# Designing a minibinder against lysozyme

A tryptophan on one of the target's helices is the landmark of this site on lysozyme, flanked by loops and the start of the chain. Every structure and change in binding described here is a computed prediction, and none has been measured.

Target sequence: MSNIKYIIVHCSYTPDNMDIGVETIDRWHREKGWMGCGYHAVIKRDGTVELGRPLDKNGAHVKGMNSSSKGICLIGGMNRSKDGPALNFTDEQYESLRDLIDQWKDWHFPTAKVKGHTDFDKGKTCPNFDAELWYNEDKLEKTF

Starting binder, 83 residues: DKFEKAKELIKRFKETDDFEEKIKILKENKKTVKEILEEIEENPDKEEAKKVEEKLEKLQAKFAEVTIKFFSSKEWLKYMKNQ

Structure prediction before any mutation:
Amino acid sequence: MSNIKYIIVHCSYTPDNMDIGVETIDRWHREKGWMGCGYHAVIKRDGTVELGRPLDKNGAHVKGMNSSSKGICLIGGMNRSKDGPALNFTDEQYESLRDLIDQWKDWHFPTAKVKGHTDFDKGKTCPNFDAELWYNEDKLEKTF
Amino acid sequence: DKFEKAKELIKRFKETDDFEEKIKILKENKKTVKEILEEIEENPDKEEAKKVEEKLEKLQAKFAEVTIKFFSSKEWLKYMKNQ
Repeated sequence: MSNIKYIIVHCSYTPDNMDIGVETIDRWHREKGWMGCGYHAVIKRDGTVELGRPLDKNGAHVKGMNSSSKGICLIGGMNRSKDGPALNFTDEQYESLRDLIDQWKDWHFPTAKVKGHTDFDKGKTCPNFDAELWYNEDKLEKTF
Repeated sequence: DKFEKAKELIKRFKETDDFEEKIKILKENKKTVKEILEEIEENPDKEEAKKVEEKLEKLQAKFAEVTIKFFSSKEWLKYMKNQ
């Protein structure tokens, strides 16, 4: 297994009234020709954590980083008008995200650093907040 | 030393089929790694700290290789649900 350097947080870029999960993401990714969900976990609007790609397999979530990272996707991130980003994740999603990252660092990848997709792709605001700052300092700052 | 303890935990994990012993090993590794990370953070020689961190990363990648399927098992998921 490759050395895991990062836990990378993403969003689905969907409006807050779109209740989807790993099954939908898996279908969308298969339609793109992928082997299924490119993320290792998906966190639904109610905070439910659904497992995607097995942790012992590379994800398909950040070009050039898939072999050295694990991916978590929050459902949300598009405004209701569907014309731009929003920071619209639920309290339950943030709680589940922190719990999952803590679990992964405690048990699997203790040296992994928490990052957002935007930290590796200048063209994106995903996941619409500074994930590193949020995880390390409990400060929520928009990336858009 | 803490690195030799971590190497021994990898060996012990591979050698046991007992769920409770696996949990004990995982808890020992968690504690050992936390102590090493604290020593890295407190080290005023940042070049040395970076080298120690890289050594820890490689060792924990080997630990992850041995443990990752256990972390996908129904027994583990049930254990974590009850914590």

The binder's helices 2 and 4 meet target W107, while helix 3 stretches from target K113 past P110 to L55. Each variant applies several swaps to the baseline, the best design so far. Swaps always name binder residues.

## Helix 3 and the target's loops

Problem: What happens to binding in the L56T+E57L+A64Y variant?

Solution: It likely goes down. In the baseline, binder L56 and E57 rest against target T111, E57 forms a salt bridge with target K5, and A64 grazes target H108. The variant cannot be placed reliably, but leucine cannot keep that bridge, and tyrosine may crowd position 64.

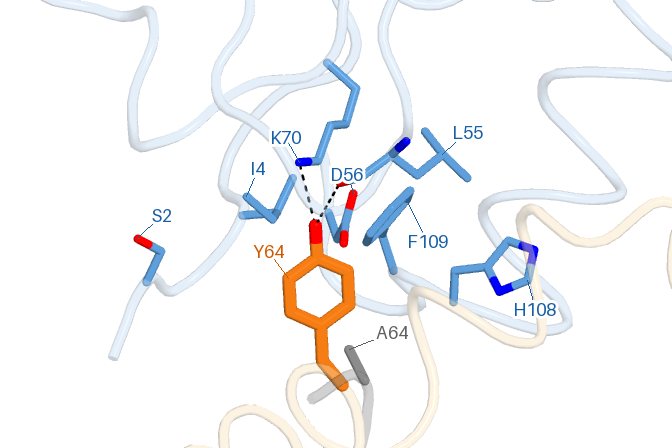
A64Y near target L55, H108 and F109, with the old side chain gray, the new one orange and target residues blue. The close-ups each come from a single predicted structure, whose polar contacts are dashed; the discussion ignores those that don't recur across predictions.

Problem: Does V33E+Q60F+F71W cost us anything in binding?

Solution: Yes, the predicted loss is large. Binder V33 and Q60 lie against target P110, and F71 against target W107 and H108. No dependable pose emerges, though a charge beside proline and larger side chains at the other two positions could each disrupt the fit.

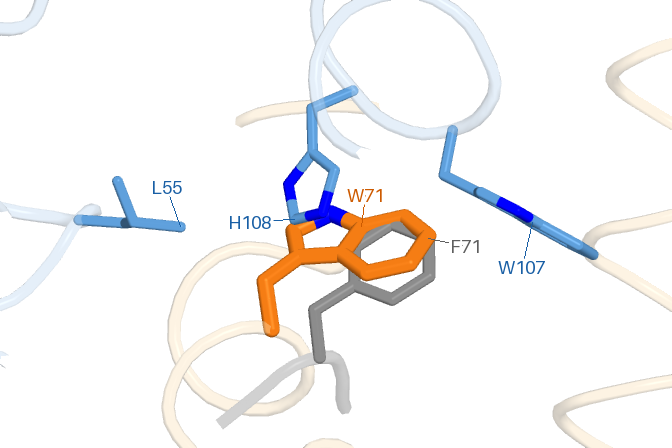
F71W with target L55, W107 and H108.

Problem: Verdict on K62E+A64S+F71L?

Solution: Strongly beneficial by prediction, so this becomes the baseline. Position 62 has no lasting target contact either way. Binder S64 brushes target M1 and F109 as well as H108, and L71 keeps phenylalanine's partners, target W107 and H108. Leucine may fit more comfortably, but such similar contacts neither explain the gain nor single out a swap.

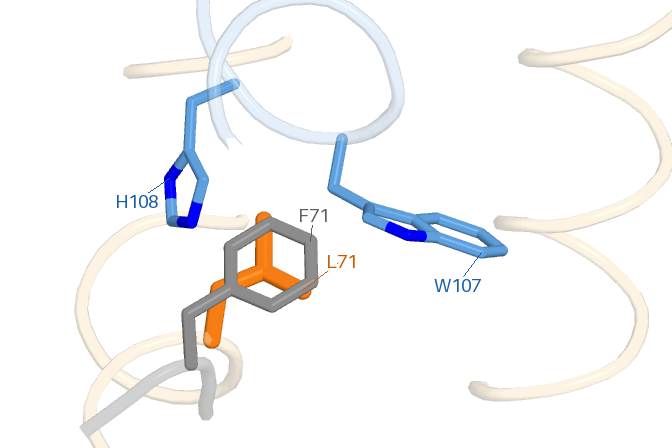
F71L with target W107 and H108.

## Helix 2 and the rim of the site

Problem: Say we engineered K27R+K30E+Q60L into the binder. Gain, loss, or no real change?

Solution: A large predicted loss. Binder K27 skims target W107, Q60 meets target P110, and K30 lies along target D106 and W107, forming a salt bridge with the aspartate. The variant's placement is uncertain, but glutamate at 30 would turn attraction into repulsion.

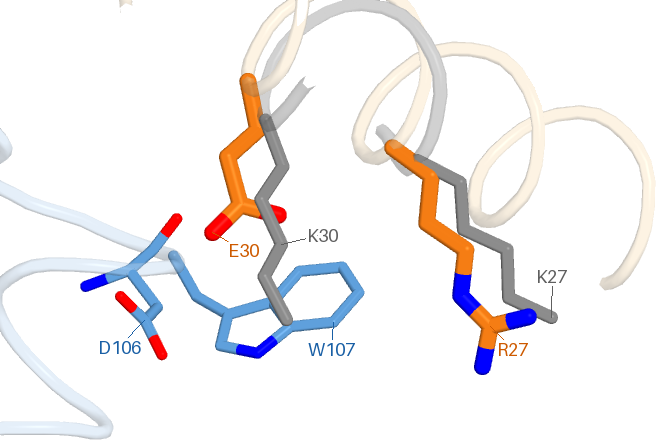
K30E and K27R with target D106 and W107.

Problem: If A61E+K69D+S72E were adopted, would it be worth keeping?

Solution: No, modelled binding declines sharply. Binder E61 covers target M1, S2 and N3, where alanine only grazed N3, and the previously free position 72 hydrogen-bonds to the backbone of target L55. However, position 69 loses its faint contact with target D56, and binder I68 leaves L55. Added acids near D56 may outweigh the new contacts.

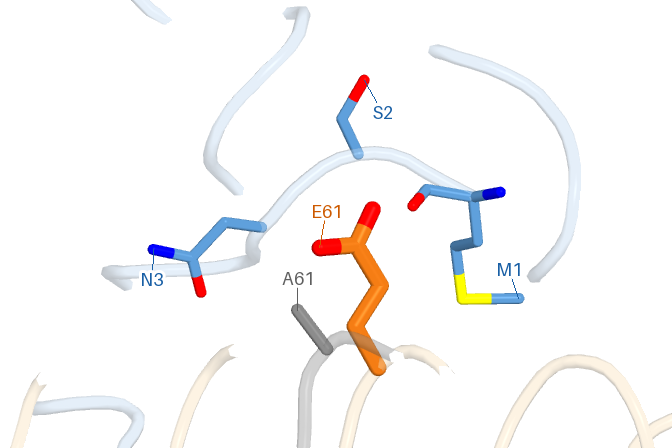
A61E with target M1, S2 and N3.

Problem: What happens to binding with L26E+L37V+S72N?

Solution: It likely falls steeply, and no trustworthy pose is found. Binder L26 sits against target W107, L37 against target P110, and S72 has no regular partner. Glutamate would bring charge to a nonpolar contact, while valine may fall short of the proline.

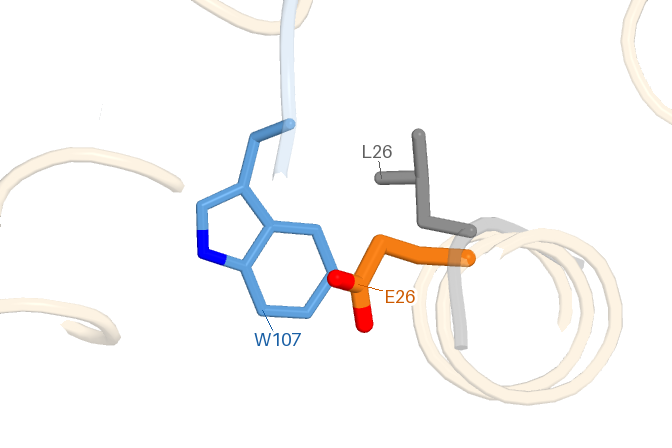
L26E beside target W107, overlaid on the baseline's pose.

Problem: Does K30E+E53M+M80L cost us any binding?

Solution: Yes, a great deal in the prediction. The swaps remove two salt bridges, binder K30 to target D106 and binder E53 to target K113, and replace the methionine touching target W107. The lost charge pairs are plausible causes, although the new arrangement is unresolved.

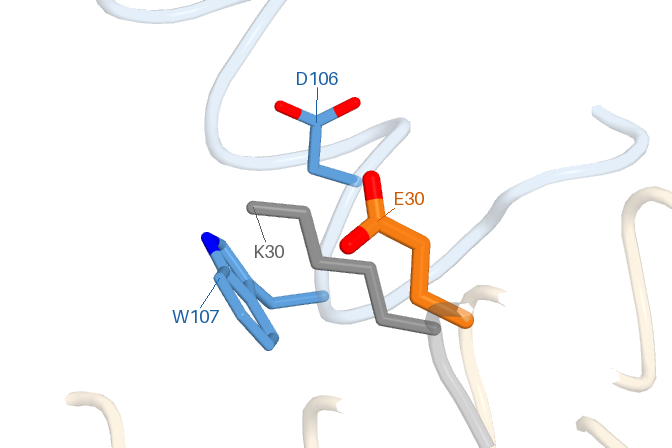
K30E with target D106 and W107.

Problem: Verdict on L26I+Q60H+K69N?

Solution: Predicted to be highly detrimental. Binder L26 contacts target W107, Q60 contacts target P110, and K69 just reaches target D56. The swaps look mild, but branching at 26 or a ring at 60 changes the surface's shape. Without a credible pose, the cause stays open.

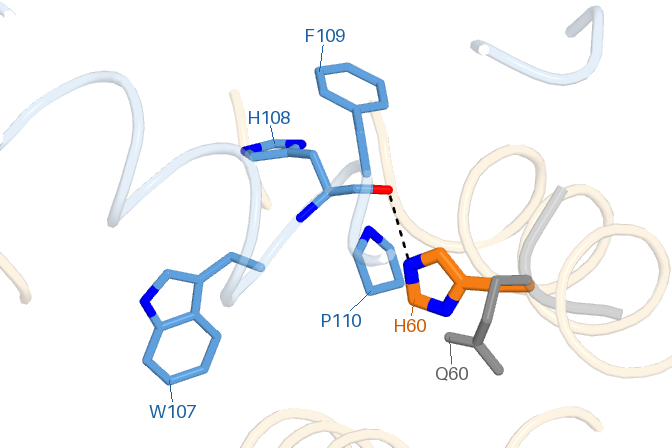
Q60H with target W107, H108, F109 and P110.

Problem: Say we introduced K30A+V33L+I68V. Gain, loss, or no real change?

Solution: A heavy predicted loss, with no settled pose. Alanine gives up the salt bridge to target D106, leucine adds bulk against target P110, and valine shortens the side chain spanning target M1, L55 and D56. Staying hydrophobic may not suffice at 33 and 68.

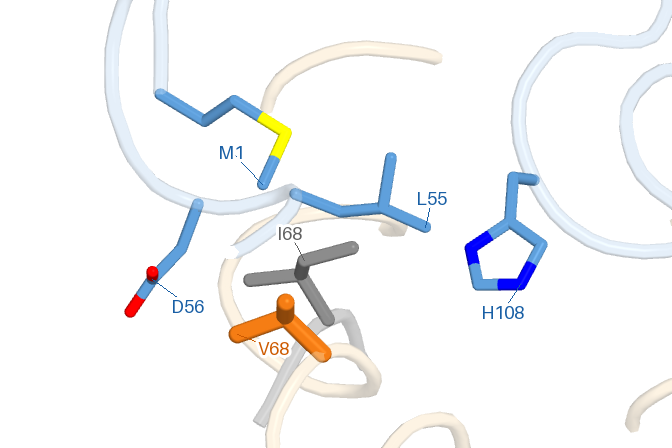
I68V with target M1, L55, D56 and H108.

Problem: Would L26R+L56W+E65Y be worth keeping?

Solution: No, computed binding drops markedly. Binder L26 and L56 nestle against target W107 and T111, and E65 hydrogen-bonds to the backbone of target M1. All three replacements are larger, so crowding is plausible, but the pose is too uncertain to show it.

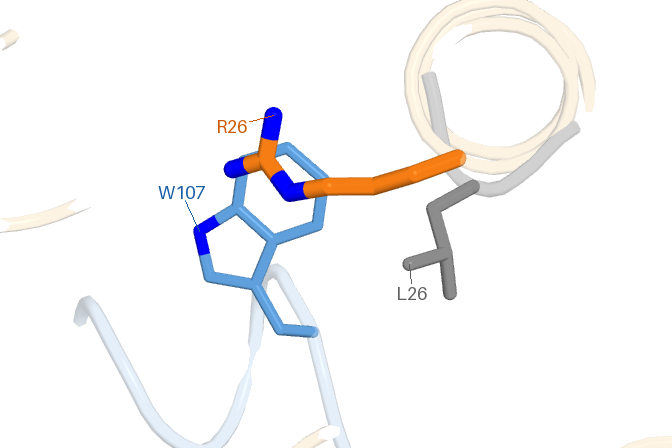
L26R beside target W107, overlaid on the baseline's pose.

## Around target W107 and L55

Problem: What happens to binding in the L26A+W76F+M80L variant?

Solution: It likely goes up, and this becomes the baseline. All three positions still touch target W107, and L80 also reaches target Q103. Binder I68 gains target F109, K69 settles against target D56, and L71 exchanges its packing on target H108 for a backbone hydrogen bond to it. Smaller side chains at 26 and 76 may let the helices seat better. M80L also appeared in a much poorer variant, so the credit goes to the combination.

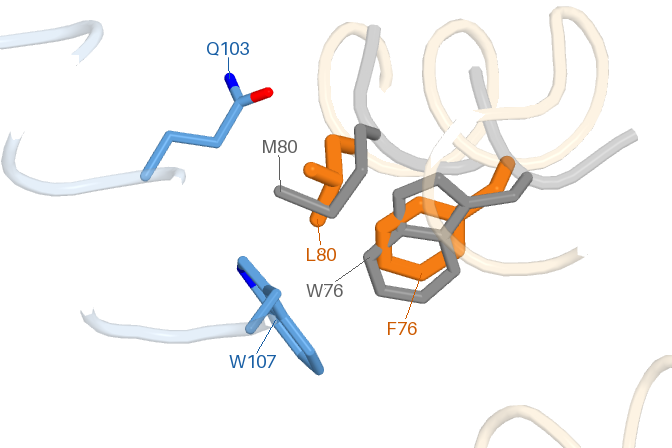
M80L and W76F with target Q103 and W107.

Problem: Does A26W+A61L+S72L cost us any binding?

Solution: Yes, the expected loss is severe. Binder A26, A61 and S72 already touch target W107, N3 and L55, respectively. Larger side chains may have no room there, though no reliable pose is available to confirm this.

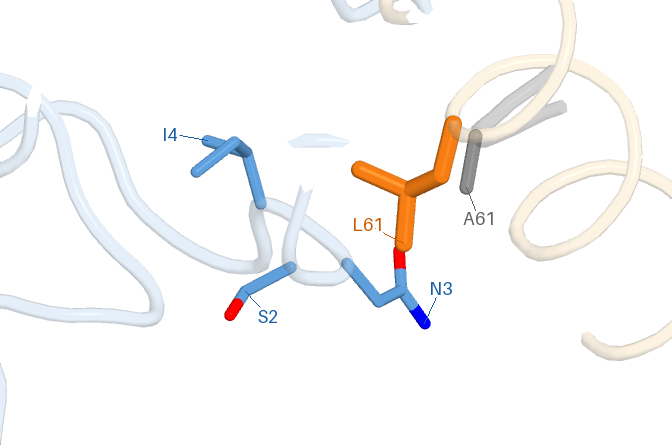
A61L near target S2, N3 and I4, overlaid on the baseline's pose.

Problem: Verdict on E57S+L71H+S72T?

Solution: Very detrimental, as modelled. Binder S57 hydrogen-bonds to target N3 and T111 but lacks glutamate's salt bridge to target K5. Binder H71 contacts target W107 and H108 and bonds to W107's backbone, while T72 holds target L55 more loosely than serine did. Binder S64 and I68 gain contacts with H108, but K27 loses W107 and I68 loses target F109. New hydrogen bonds apparently do not repay these losses.

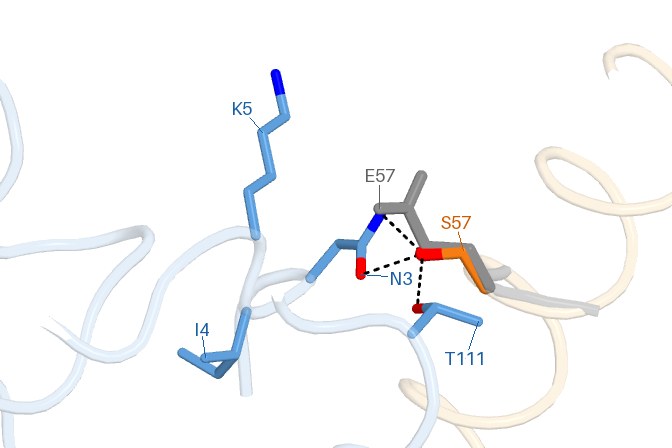
E57S with target N3, I4, K5 and T111.

Problem: Say we made K27V+S64T+L77F. Gain, loss, or no real change?

Solution: A predicted loss. Binder T64 presses on target M1 and H108 and bonds to H108's backbone, where serine made only light contacts, and F77 firms up a faint contact with target Q103. Yet V27 nearly lets go of target W107. Binder I68 loses target F109, K69 loses target D56, and L71 loses its bond to H108, suggesting that local gains unsettle the wider fit.

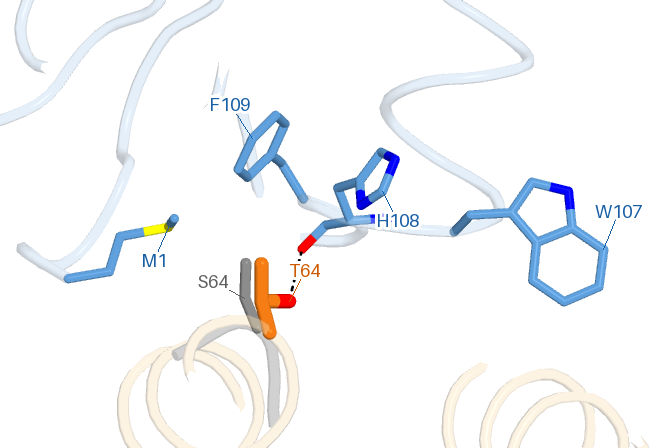
S64T with target M1, W107, H108 and F109.

## The edges at target D106 and N3

Problem: If K30R+Q60D+L77V were adopted, would it be worth keeping?

Solution: No, predicted binding declines greatly. Binder R30 adds target P110 and a bond to target W107's backbone but loses the salt bridge to target D106, which binder K34 picks up. Binder D60 touches target T111 as well as P110, while V77 loses its light contacts. Binder E57's bridge to target K5 disappears, as do the contacts of K69 with target D56 and S72 with target L55. Helix 3 may have shifted.

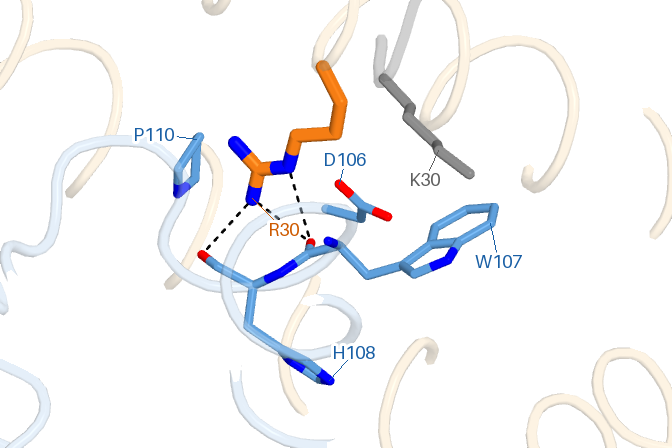
K30R with target D106, W107, H108 and P110.

Problem: What happens to binding with A61E+K69R+F76W?

Solution: It likely goes down. Binder E61 adds target S2 and a bond to target N3's backbone. Binder R69 gains a salt bridge to target D56 but approaches the positive target K57. The restored W76 still touches target W107, while binder L71 loses that contact. Repulsion or crowding could offset the new bonds.

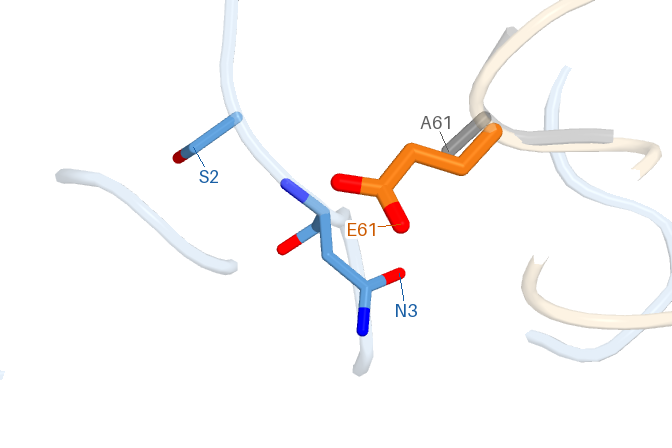
A61E with target S2 and N3.

Problem: Does D1N+K30R+L77K cost us any binding?

Solution: Yes, a large amount is predicted to go. Binder position 1 stays clear of the target, and K77 grazes target L51 but no longer target Q103. Binder R30 again touches target D106 without a salt bridge, so positive charge alone seems insufficient. Binder K69, L71 and S72 also lose their links to target D56, H108 and L55, respectively.

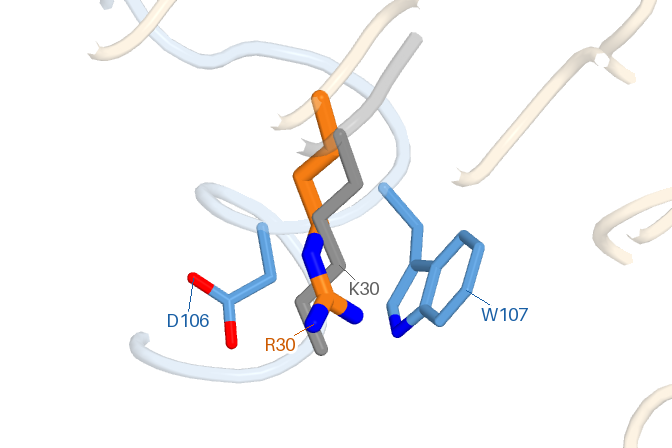
K30R with target D106 and W107.

## What the target wants

The best design carries L26A+K62E+A64S+F71L+W76F+M80L. It has a confidently modelled interface and is predicted to bind far better than the start.

Final sequence: DKFEKAKELIKRFKETDDFEEKIKIAKENKKTVKEILEEIEENPDKEEAKKVEEKLEKLQAEFSEVTIKFLSSKEFLKYLKNQ

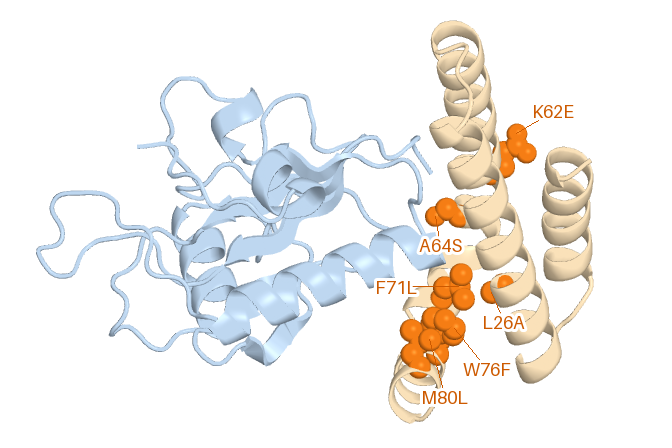
The final complex, with the target pale blue, the binder pale orange and side chains that differ from the start as orange spheres.

Since swaps always came in groups, preferences at single positions are inferences. The predictions favor surrounding target W107 with modestly sized nonpolar side chains, binder A26, L71, F76 and L80, alongside K27. They favor keeping three salt bridges: binder K30 to target D106, E53 to target K113, and E57 to target K5. Every variant that replaces K30 fares much worse, even with arginine.

Binder V33, Q60 and L56 cover target P110 and T111, while I68 spans target L55, D56 and F109, with K69 beside D56. Small residues appear to suit binder positions 61, 64 and 72. The predictions discourage extra bulk there or around W107, acids facing target D106 or D56, and new hydrogen bonds that come at the expense of existing contacts.